# Reshaping a nanobody against an Enterococcus DNA-binding protein

The target is a DNA-binding protein from Enterococcus, or possibly one domain of it. The site combines helices and loops from the second half of the chain, including its lysine-rich tail.

Target sequence: METLENIFPKKVVLKRNNKRNIEKLTYSVTEAALAITTNPQNVKALIDMGYLGCLKIGEIRIPKAEVNRFLNNYMNQDLASEISNFRKGKKV

The binder is a nanobody (VHH) of 116 residues.

Starting sequence: QVQLQESGGGLVQAGGSLRLSCAASGNISTGYYMGWYRQAPGKEREFVAGINVINPDYADSVKGRFTISRDNAKNTVYLQMNSLKPEDTAVYYCAARSFRTGKTYWGQGTQVTVSS

Predicted complex (target, then binder):
Amino acid sequence: METLENIFPKKVVLKRNNKRNIEKLTYSVTEAALAITTNPQNVKALIDMGYLGCLKIGEIRIPKAEVNRFLNNYMNQDLASEISNFRKGKKV
Amino acid sequence: QVQLQESGGGLVQAGGSLRLSCAASGNISTGYYMGWYRQAPGKEREFVAGINVINPDYADSVKGRFTISRDNAKNTVYLQMNSLKPEDTAVYYCAARSFRTGKTYWGQGTQVTVSS
Repeated sequence: METLENIFPKKVVLKRNNKRNIEKLTYSVTEAALAITTNPQNVKALIDMGYLGCLKIGEIRIPKAEVNRFLNNYMNQDLASEISNFRKGKKV
Repeated sequence: QVQLQESGGGLVQAGGSLRLSCAASGNISTGYYMGWYRQAPGKEREFVAGINVINPDYADSVKGRFTISRDNAKNTVYLQMNSLKPEDTAVYYCAARSFRTGKTYWGQGTQVTVSS
């Protein structure tokens, strides 16, 4: 009673029309912190200091290329000290 | 080393407006927190407004009336003071604080006098 016609290939989802499956080019603040191996508060400080650029498009997005630029530009700088000085802000 | 020079102070009636300017001798576009402080006779110097590269911050007593801004092309920081009150009478000082060194540079101050 079984026919070979009832054994059809399962539906295969082909990638032929999946234009929306593209690689992410930006990080969230949390993702950028993971990529740099630091905490989100430090990433926010670096953004506020102007050392790390971002896009404000409903949420903050940090381009992957900007993270690479940041890493290259600030190599050999004591950023922990600079972040500390920035956080002292309005104190005289 | 940064040298700061304030201008724009003077005598103004209550409810009036003044715009203070702080010209810097060096590039302040990055690496500096810029601020305005004031000192009334017999009082300690107090924070008025500050701006990092992106975000302003204000003392509660001036919020909504004062606006800090910076023009990086001119190496200048401004304080727009609206709805002035006699309590705003003070010498206003510009300050720059280096992120790199933590050192603070001060201007000489400009007098603001608000008459009732």

All structures and binding effects described here are computed, not measured. Numbering is sequential along each chain, without an antibody scheme, and residues belong to the nanobody unless marked as the target's.

At the start, CDR2 lies against target residues Ile47 to Gly50, and CDR3 meets target Met49, Tyr51 and the stretch from Asn85 to Lys91. CDR1 and the framework hold the tail. Each variant is compared with the parent sequence, meaning the best design so far.

## Phe99Tyr

In the presence of Phe99Tyr, predicted binding appears enhanced. This CDR3 ring still packs against target Met49 and Phe86, and its backbone still hydrogen-bonds to target Asn85, but it trades target Tyr51 for Glu82. A hydroxyl may be comfortable near that acid, though the contacts do not clearly explain the gain, especially as Asp57 loses its salt bridge to target Lys90. The substitution joins the parent sequence.

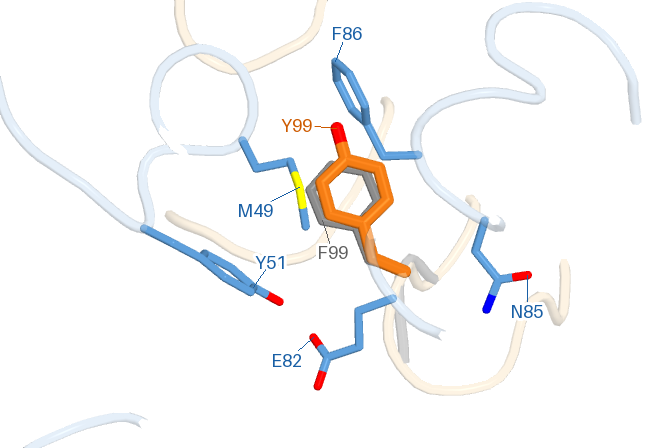
Phe99Tyr, with the old side chain in gray, the new one in orange, and target Met49, Tyr51, Glu82, Asn85 and Phe86 in blue. Each close-up shows one of several predicted models, with close polar atoms joined by dashes; the description keeps to bonds found in a majority of the models.

## Asn52Ile + Asn55Val

The Asn52Ile + Asn55Val variant shows far poorer predicted binding, and no reliable complex emerges. In the parent's CDR2, Asn52 rests against target Asp48 and Phe86, while Asn55 hydrogen-bonds to the same aspartate. Hydrophobic replacements probably leave that carboxylate short of polar partners.

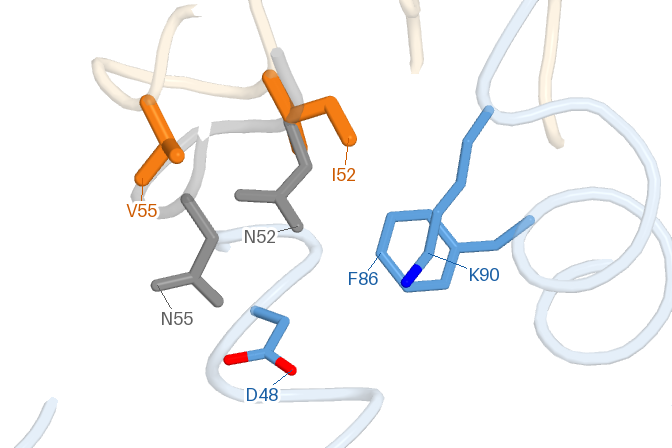
Asn52Ile + Asn55Val with target Asp48, Phe86 and Lys90.

## Ser98Asp

In silico, Ser98Asp should sharply lower affinity for the target. Ser98 in CDR3 only grazes target Asn85, yet with aspartate the nanobody cannot be placed with confidence. The contacts offer no explanation, although a disturbed loop shape is possible.

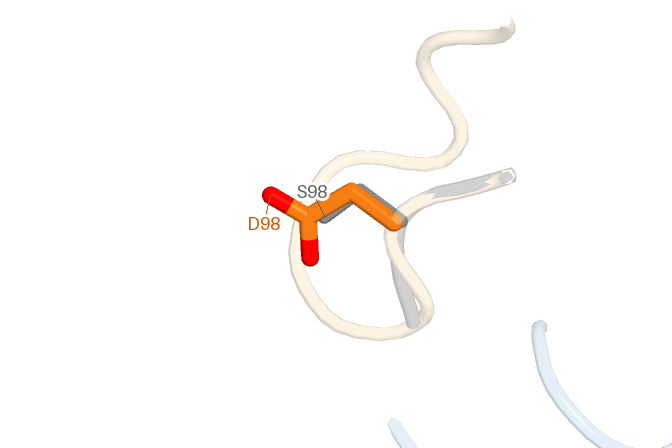
Ser98Asp laid onto the parent's pose, with no target residue near enough to draw.

## Thr30Val + Ile54Glu

When Thr30Val + Ile54Glu is introduced into the parent sequence, predicted binding improves. In CDR1, Val30 settles against target Gly50 and Tyr51, which threonine only brushed, and Gly31 gains a backbone hydrogen bond with target Met49. In CDR2, position 54 exchanges packing on target Ile47 for a salt bridge to target Lys56.

Either substitution could be responsible, one adding nonpolar contact and the other pairing charges. Both are carried forward, although Arg97 loses packing on target Gly89 and Tyr99 leaves target Glu82.

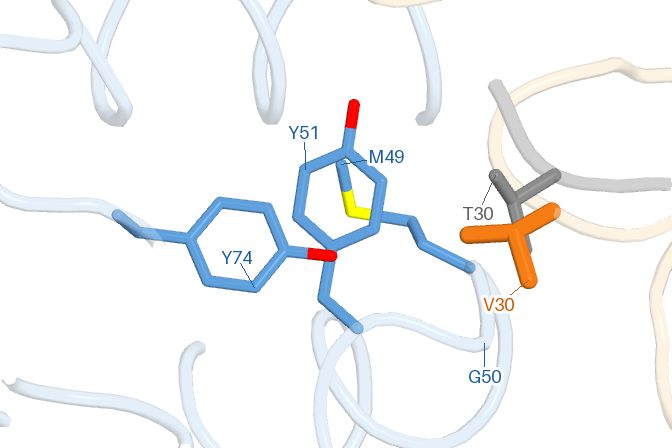
Thr30Val with target Met49, Gly50, Tyr51 and Tyr74.

## Gly31Val + Val53Arg

With Gly31Val + Val53Arg, predicted binding appears greatly diminished, and the model finds no trustworthy pose. Both original residues make backbone-to-backbone hydrogen bonds, Gly31 with target Met49 and Val53 with target Asp48. Val53 also packs against target Asp48 and Gly50. Where main chains approach so closely, a branched valine or long arginine may not fit.

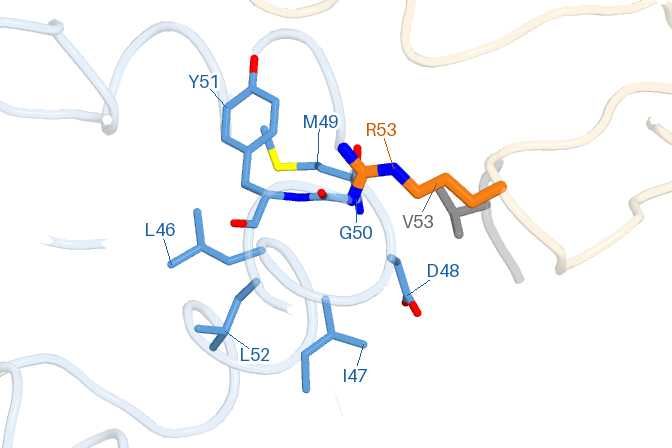
Val53Arg laid onto the parent's pose, with target residues Leu46 through Leu52.

## Asn52Thr + Glu54Tyr

The Asn52Thr + Glu54Tyr variant shows better predicted binding. Thr52 keeps the packing on target Asp48 and Phe86 and adds a hydrogen bond to that aspartate. Tyr54 gives up the salt bridge but lies across target Ile47, Cys54 and Lys56; an aromatic ring suits such a surface, including the lysine's hydrocarbon stem.

The backbones of Val53 and Tyr54 also gain hydrogen bonds to target Asp48, so CDR2 now cradles it. The pair enters the parent sequence.

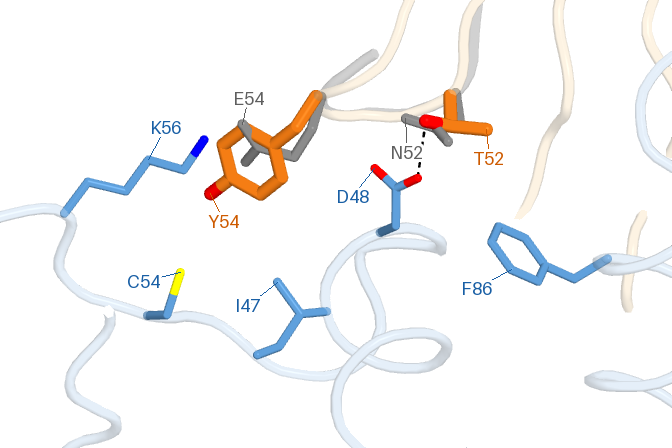
Asn52Thr + Glu54Tyr with target Ile47, Asp48, Cys54, Lys56 and Phe86.

## Ser98His + Gly102Arg

In silico, Ser98His + Gly102Arg should lower affinity substantially. Both CDR3 positions originally just skim target Asn85. Arg102 now packs against it, while His98 lightly touches target Tyr51 and Glu82.

Other contacts appear, including a salt bridge from Arg100 to target Glu82. However, Arg97 loses its hydrogen bond to the backbone of target Asn85, Val30 leaves target Gly50, and framework Phe47 leaves target Lys90. The added bulk may shift the whole fit.

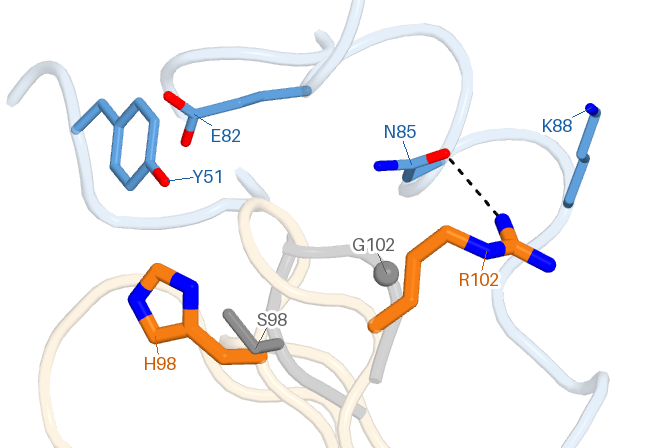
Ser98His + Gly102Arg with target Tyr51, Glu82, Asn85 and Lys88.

## Thr52Asp + Tyr54Asn

When Thr52Asp + Tyr54Asn is introduced, predicted binding declines. Asp52 retains its packing but puts a negative charge beside target Asp48, where threonine offered a hydrogen bond. Asn54 hydrogen-bonds to target Asp48 and Lys56 but lacks the ring's broad contact, and Val53 loses a backbone bond to the aspartate. Repulsion and lost packing are both plausible causes.

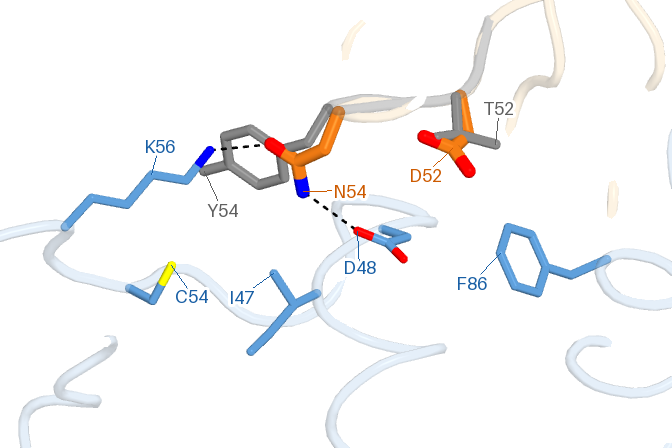
Thr52Asp + Tyr54Asn with target Ile47, Asp48, Cys54, Lys56 and Phe86.

## Tyr54Phe + Arg97Ser

In the presence of Tyr54Phe + Arg97Ser, predicted binding appears diminished. Phe54 reproduces the tyrosine's contacts, so suspicion falls on CDR3, though the substitutions are not tested separately. Arg97 donates hydrogen bonds to the backbone of target Asn85, Gly89 and Lys91, whereas the short serine merely grazes target Val92.

The hold on the tail loosens too: Tyr33 leaves target Gly89, and framework Tyr37 and Phe47 lose their hydrogen bond and packing, respectively, with target Lys90.

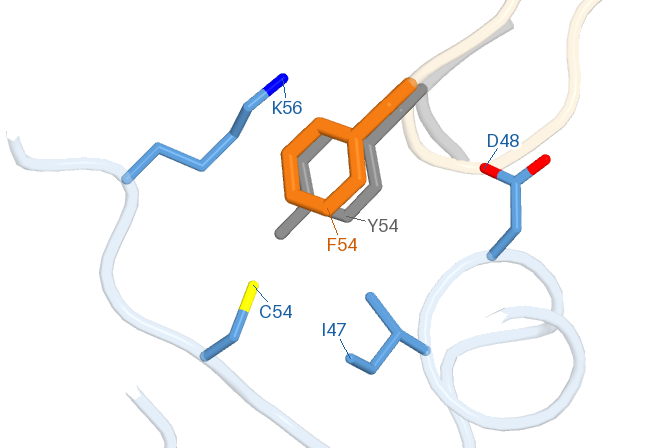
Tyr54Phe with target Ile47, Asp48, Cys54 and Lys56.

## Arg97Trp + Arg100Ser

The Arg97Trp + Arg100Ser variant shows poorer predicted binding. Ser100 packs against target Glu82, as arginine did. Trp97 rests on target Asn85 and Gly89 without making arginine's hydrogen bonds, and Tyr33, Tyr37 and Phe47 lose the same tail contacts as with Ser97. This repetition suggests that Arg97 positions the tail for its neighbors, a job bulk alone cannot do.

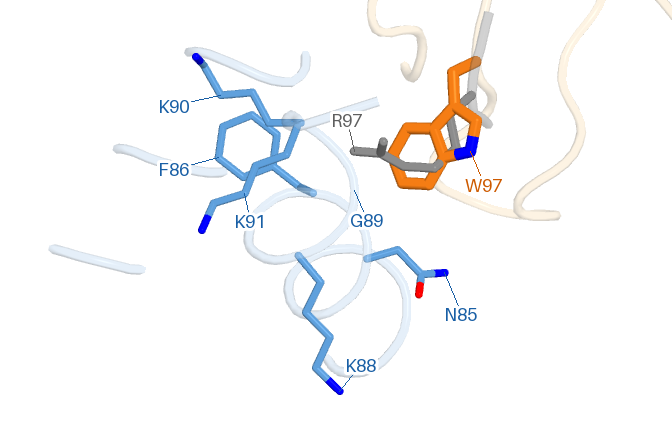
Arg97Trp with target Asn85, Phe86 and Lys88 through Lys91.

## Gly31Thr + Tyr33Asn

In silico, Gly31Thr + Tyr33Asn should greatly lower affinity, and no dependable pose is found. In the parent's CDR1, Gly31 bonds to the backbone of target Met49, and Tyr33 covers target Gly89 and Lys90. Threonine may crowd the first contact, while asparagine may be too small for the second.

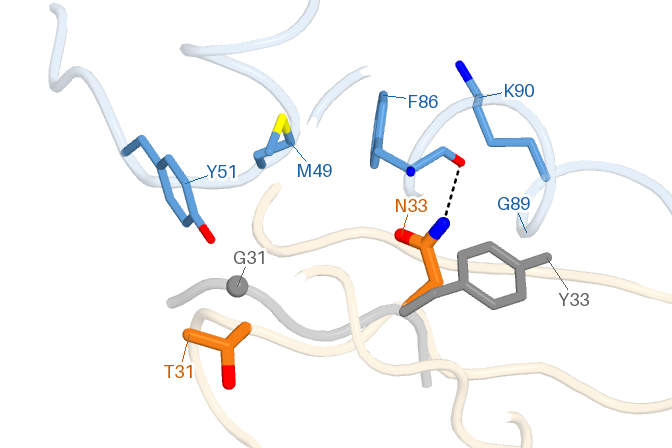
Gly31Thr + Tyr33Asn with target Met49, Tyr51, Phe86, Gly89 and Lys90.

## Gly31Glu + Tyr33Trp

When Gly31Glu + Tyr33Trp is introduced, predicted binding declines. Glu31 preserves the backbone bond with target Met49 and adds packing on target Tyr51, while Trp33 still covers target Gly89 and Lys90. The contacts do not explain the decline, but they show that position 31 can carry a side chain and keep its bond.

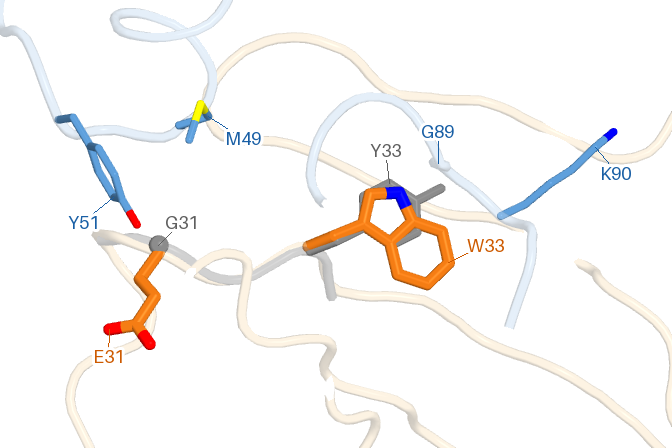
Gly31Glu + Tyr33Trp with target Met49, Tyr51, Gly89 and Lys90.

## Val30Ile + Asp57Ile

With Val30Ile + Asp57Ile, predicted binding appears strongly diminished. Ile30 keeps target Tyr51 but loses target Gly50, and the bond between Gly31 and target Met49 disappears, as though the larger side chain pushes CDR1 away.

In CDR2, Ile57 packs against target Lys90, which aspartate hardly reached, but Tyr37 and Phe47 lose their hold on that lysine. Gains elsewhere, including a salt bridge from Arg100 to target Glu82, apparently cannot compensate.

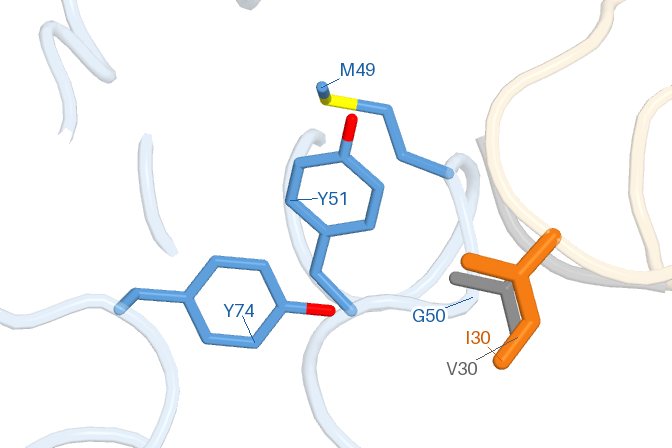
Val30Ile with target Met49, Gly50, Tyr51 and Tyr74.

## Tyr33Asp + Arg100Tyr

The Tyr33Asp + Arg100Tyr variant shows much poorer predicted binding, with no credible placement on the target. It removes the ring lying on target Gly89 and Lys90, along with the positive residue next to target Glu82. Either could matter, though this is again a small polar residue at position 33 accompanying a lost pose.

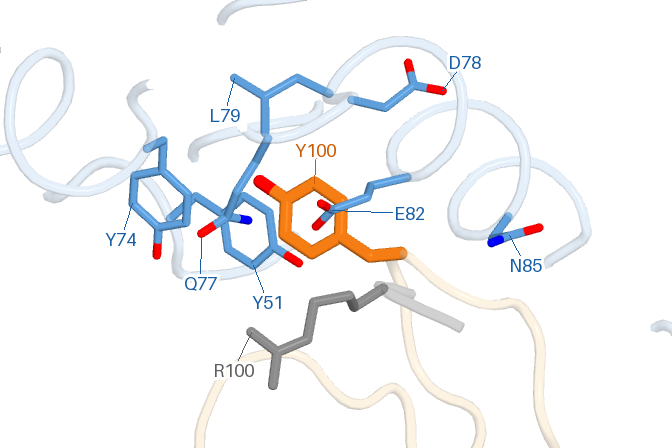
Arg100Tyr laid onto the parent's pose, with target residues including Tyr51, Tyr74, Gln77, Glu82 and Asn85.

## Thr52Pro + Val53Pro

In silico, Thr52Pro + Val53Pro should lower affinity by a wide margin. Pro52 keeps only target Phe86, and Pro53 shifts onto target Met49 and Gly50. Positions 52 to 54 lose their hydrogen bonds to target Asp48, and CDR1 slips from target Met49 and Gly50. Proline has no backbone NH to donate and restricts loop shape, which probably explains the damage.

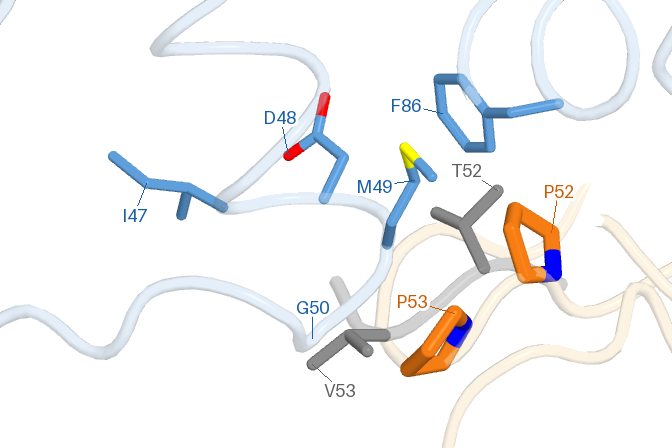
Thr52Pro + Val53Pro with target Ile47, Asp48, Met49, Gly50 and Phe86.

## Arg100Asn + Thr101Asn

When Arg100Asn + Thr101Asn is introduced, predicted binding holds about steady. Asn100 keeps the packing on target Glu82 and adds a hydrogen bond, while position 101 stays in marginal contact with target Asn85. This part of CDR3 seems not to need a positive charge. The parent sequence is retained.

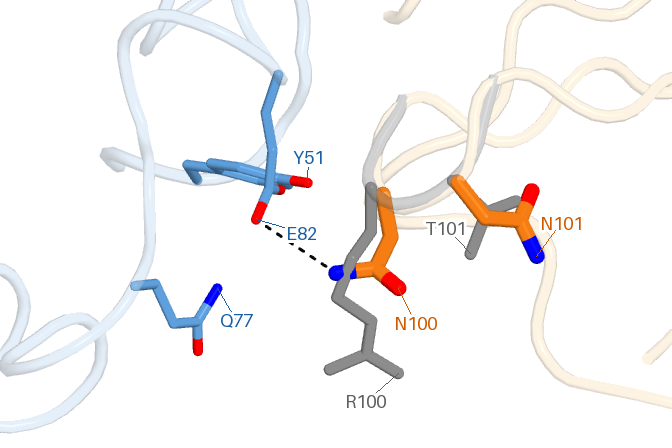
Arg100Asn + Thr101Asn with target Tyr51, Gln77 and Glu82.

## Tyr99Phe

In the presence of Tyr99Phe, predicted binding appears essentially unaffected. Phenylalanine loses packing on target Asn85 but keeps the backbone bond to it and the contacts with target Met49 and Phe86. Asn55 gains packing on target Asp48. The hydroxyl's early advantage may therefore depend on context. Tyr99 stays in the parent sequence.

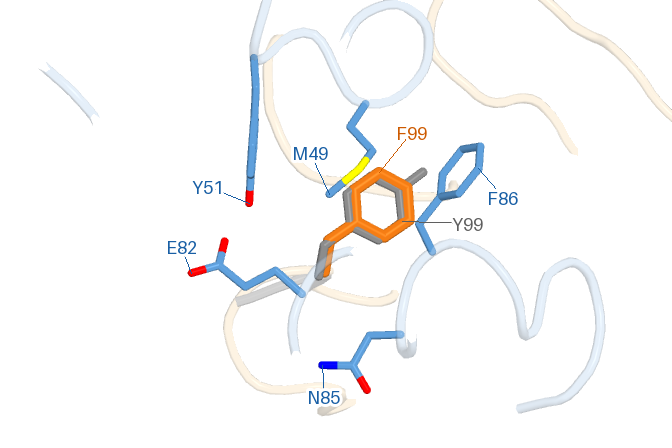
Tyr99Phe with target Met49, Tyr51, Glu82, Asn85 and Phe86.

## Thr52Asn

The Thr52Asn variant shows poorer predicted binding. Asparagine still packs against target Asp48 and Phe86, but the hydrogen bond to the aspartate disappears, as do backbone bonds to it from Val53 and Tyr54. This single reversion isolates a contribution from Thr52, whose hydroxyl seems to help organize CDR2 around the carboxylate.

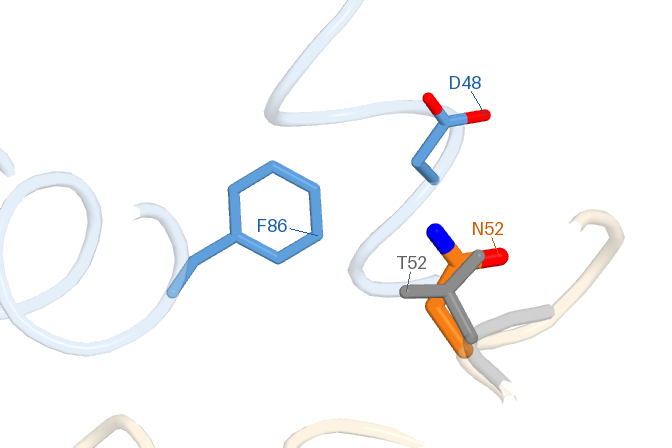
Thr52Asn with target Asp48 and Phe86.

## The resulting design

The best design carries Thr30Val + Asn52Thr + Ile54Tyr + Phe99Tyr. It is predicted to bind far better than the starting nanobody, and its interface is modelled with confidence.

Final sequence: QVQLQESGGGLVQAGGSLRLSCAASGNISVGYYMGWYRQAPGKEREFVAGITVYNPDYADSVKGRFTISRDNAKNTVYLQMNSLKPEDTAVYYCAARSYRTGKTYWGQGTQVTVSS

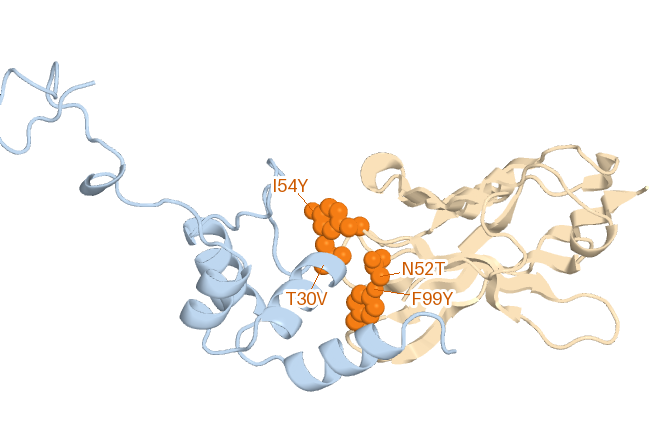
The final complex, with the target in pale blue, the nanobody in pale orange, and side chains that differ from the start as orange spheres.

## What this target wants from a binder

The predictions favor a CDR2 that surrounds target Asp48 with hydrogen bonds, from Thr52, Asn55 and the backbones of Val53 and Tyr54. Threonine at position 52 has the most direct support. An aromatic ring at 54 suits target Ile47, Cys54 and Lys56, although its contribution is never isolated.

On the target's tail, they favor Arg97 bonding to the backbone, with Tyr33 and framework Tyr37, Phe47 and Trp106 around target Gly89, Lys90 and Val92. Compact Val30 and Gly31 fit beside target Met49 to Tyr51. Either tyrosine or phenylalanine serves at 99, against target Met49 and Phe86, while positions 100 and 101 accept asparagine.

The predictions disfavor aspartate at 98. Judging from paired substitutions, they also caution against acidic, hydrophobic or proline replacements among the residues cradling target Asp48, branched residues at 31, small polar residues at 33, and the loss of Arg97. A new salt bridge or packing contact is no sure gain when existing backbone hydrogen bonds disappear with it.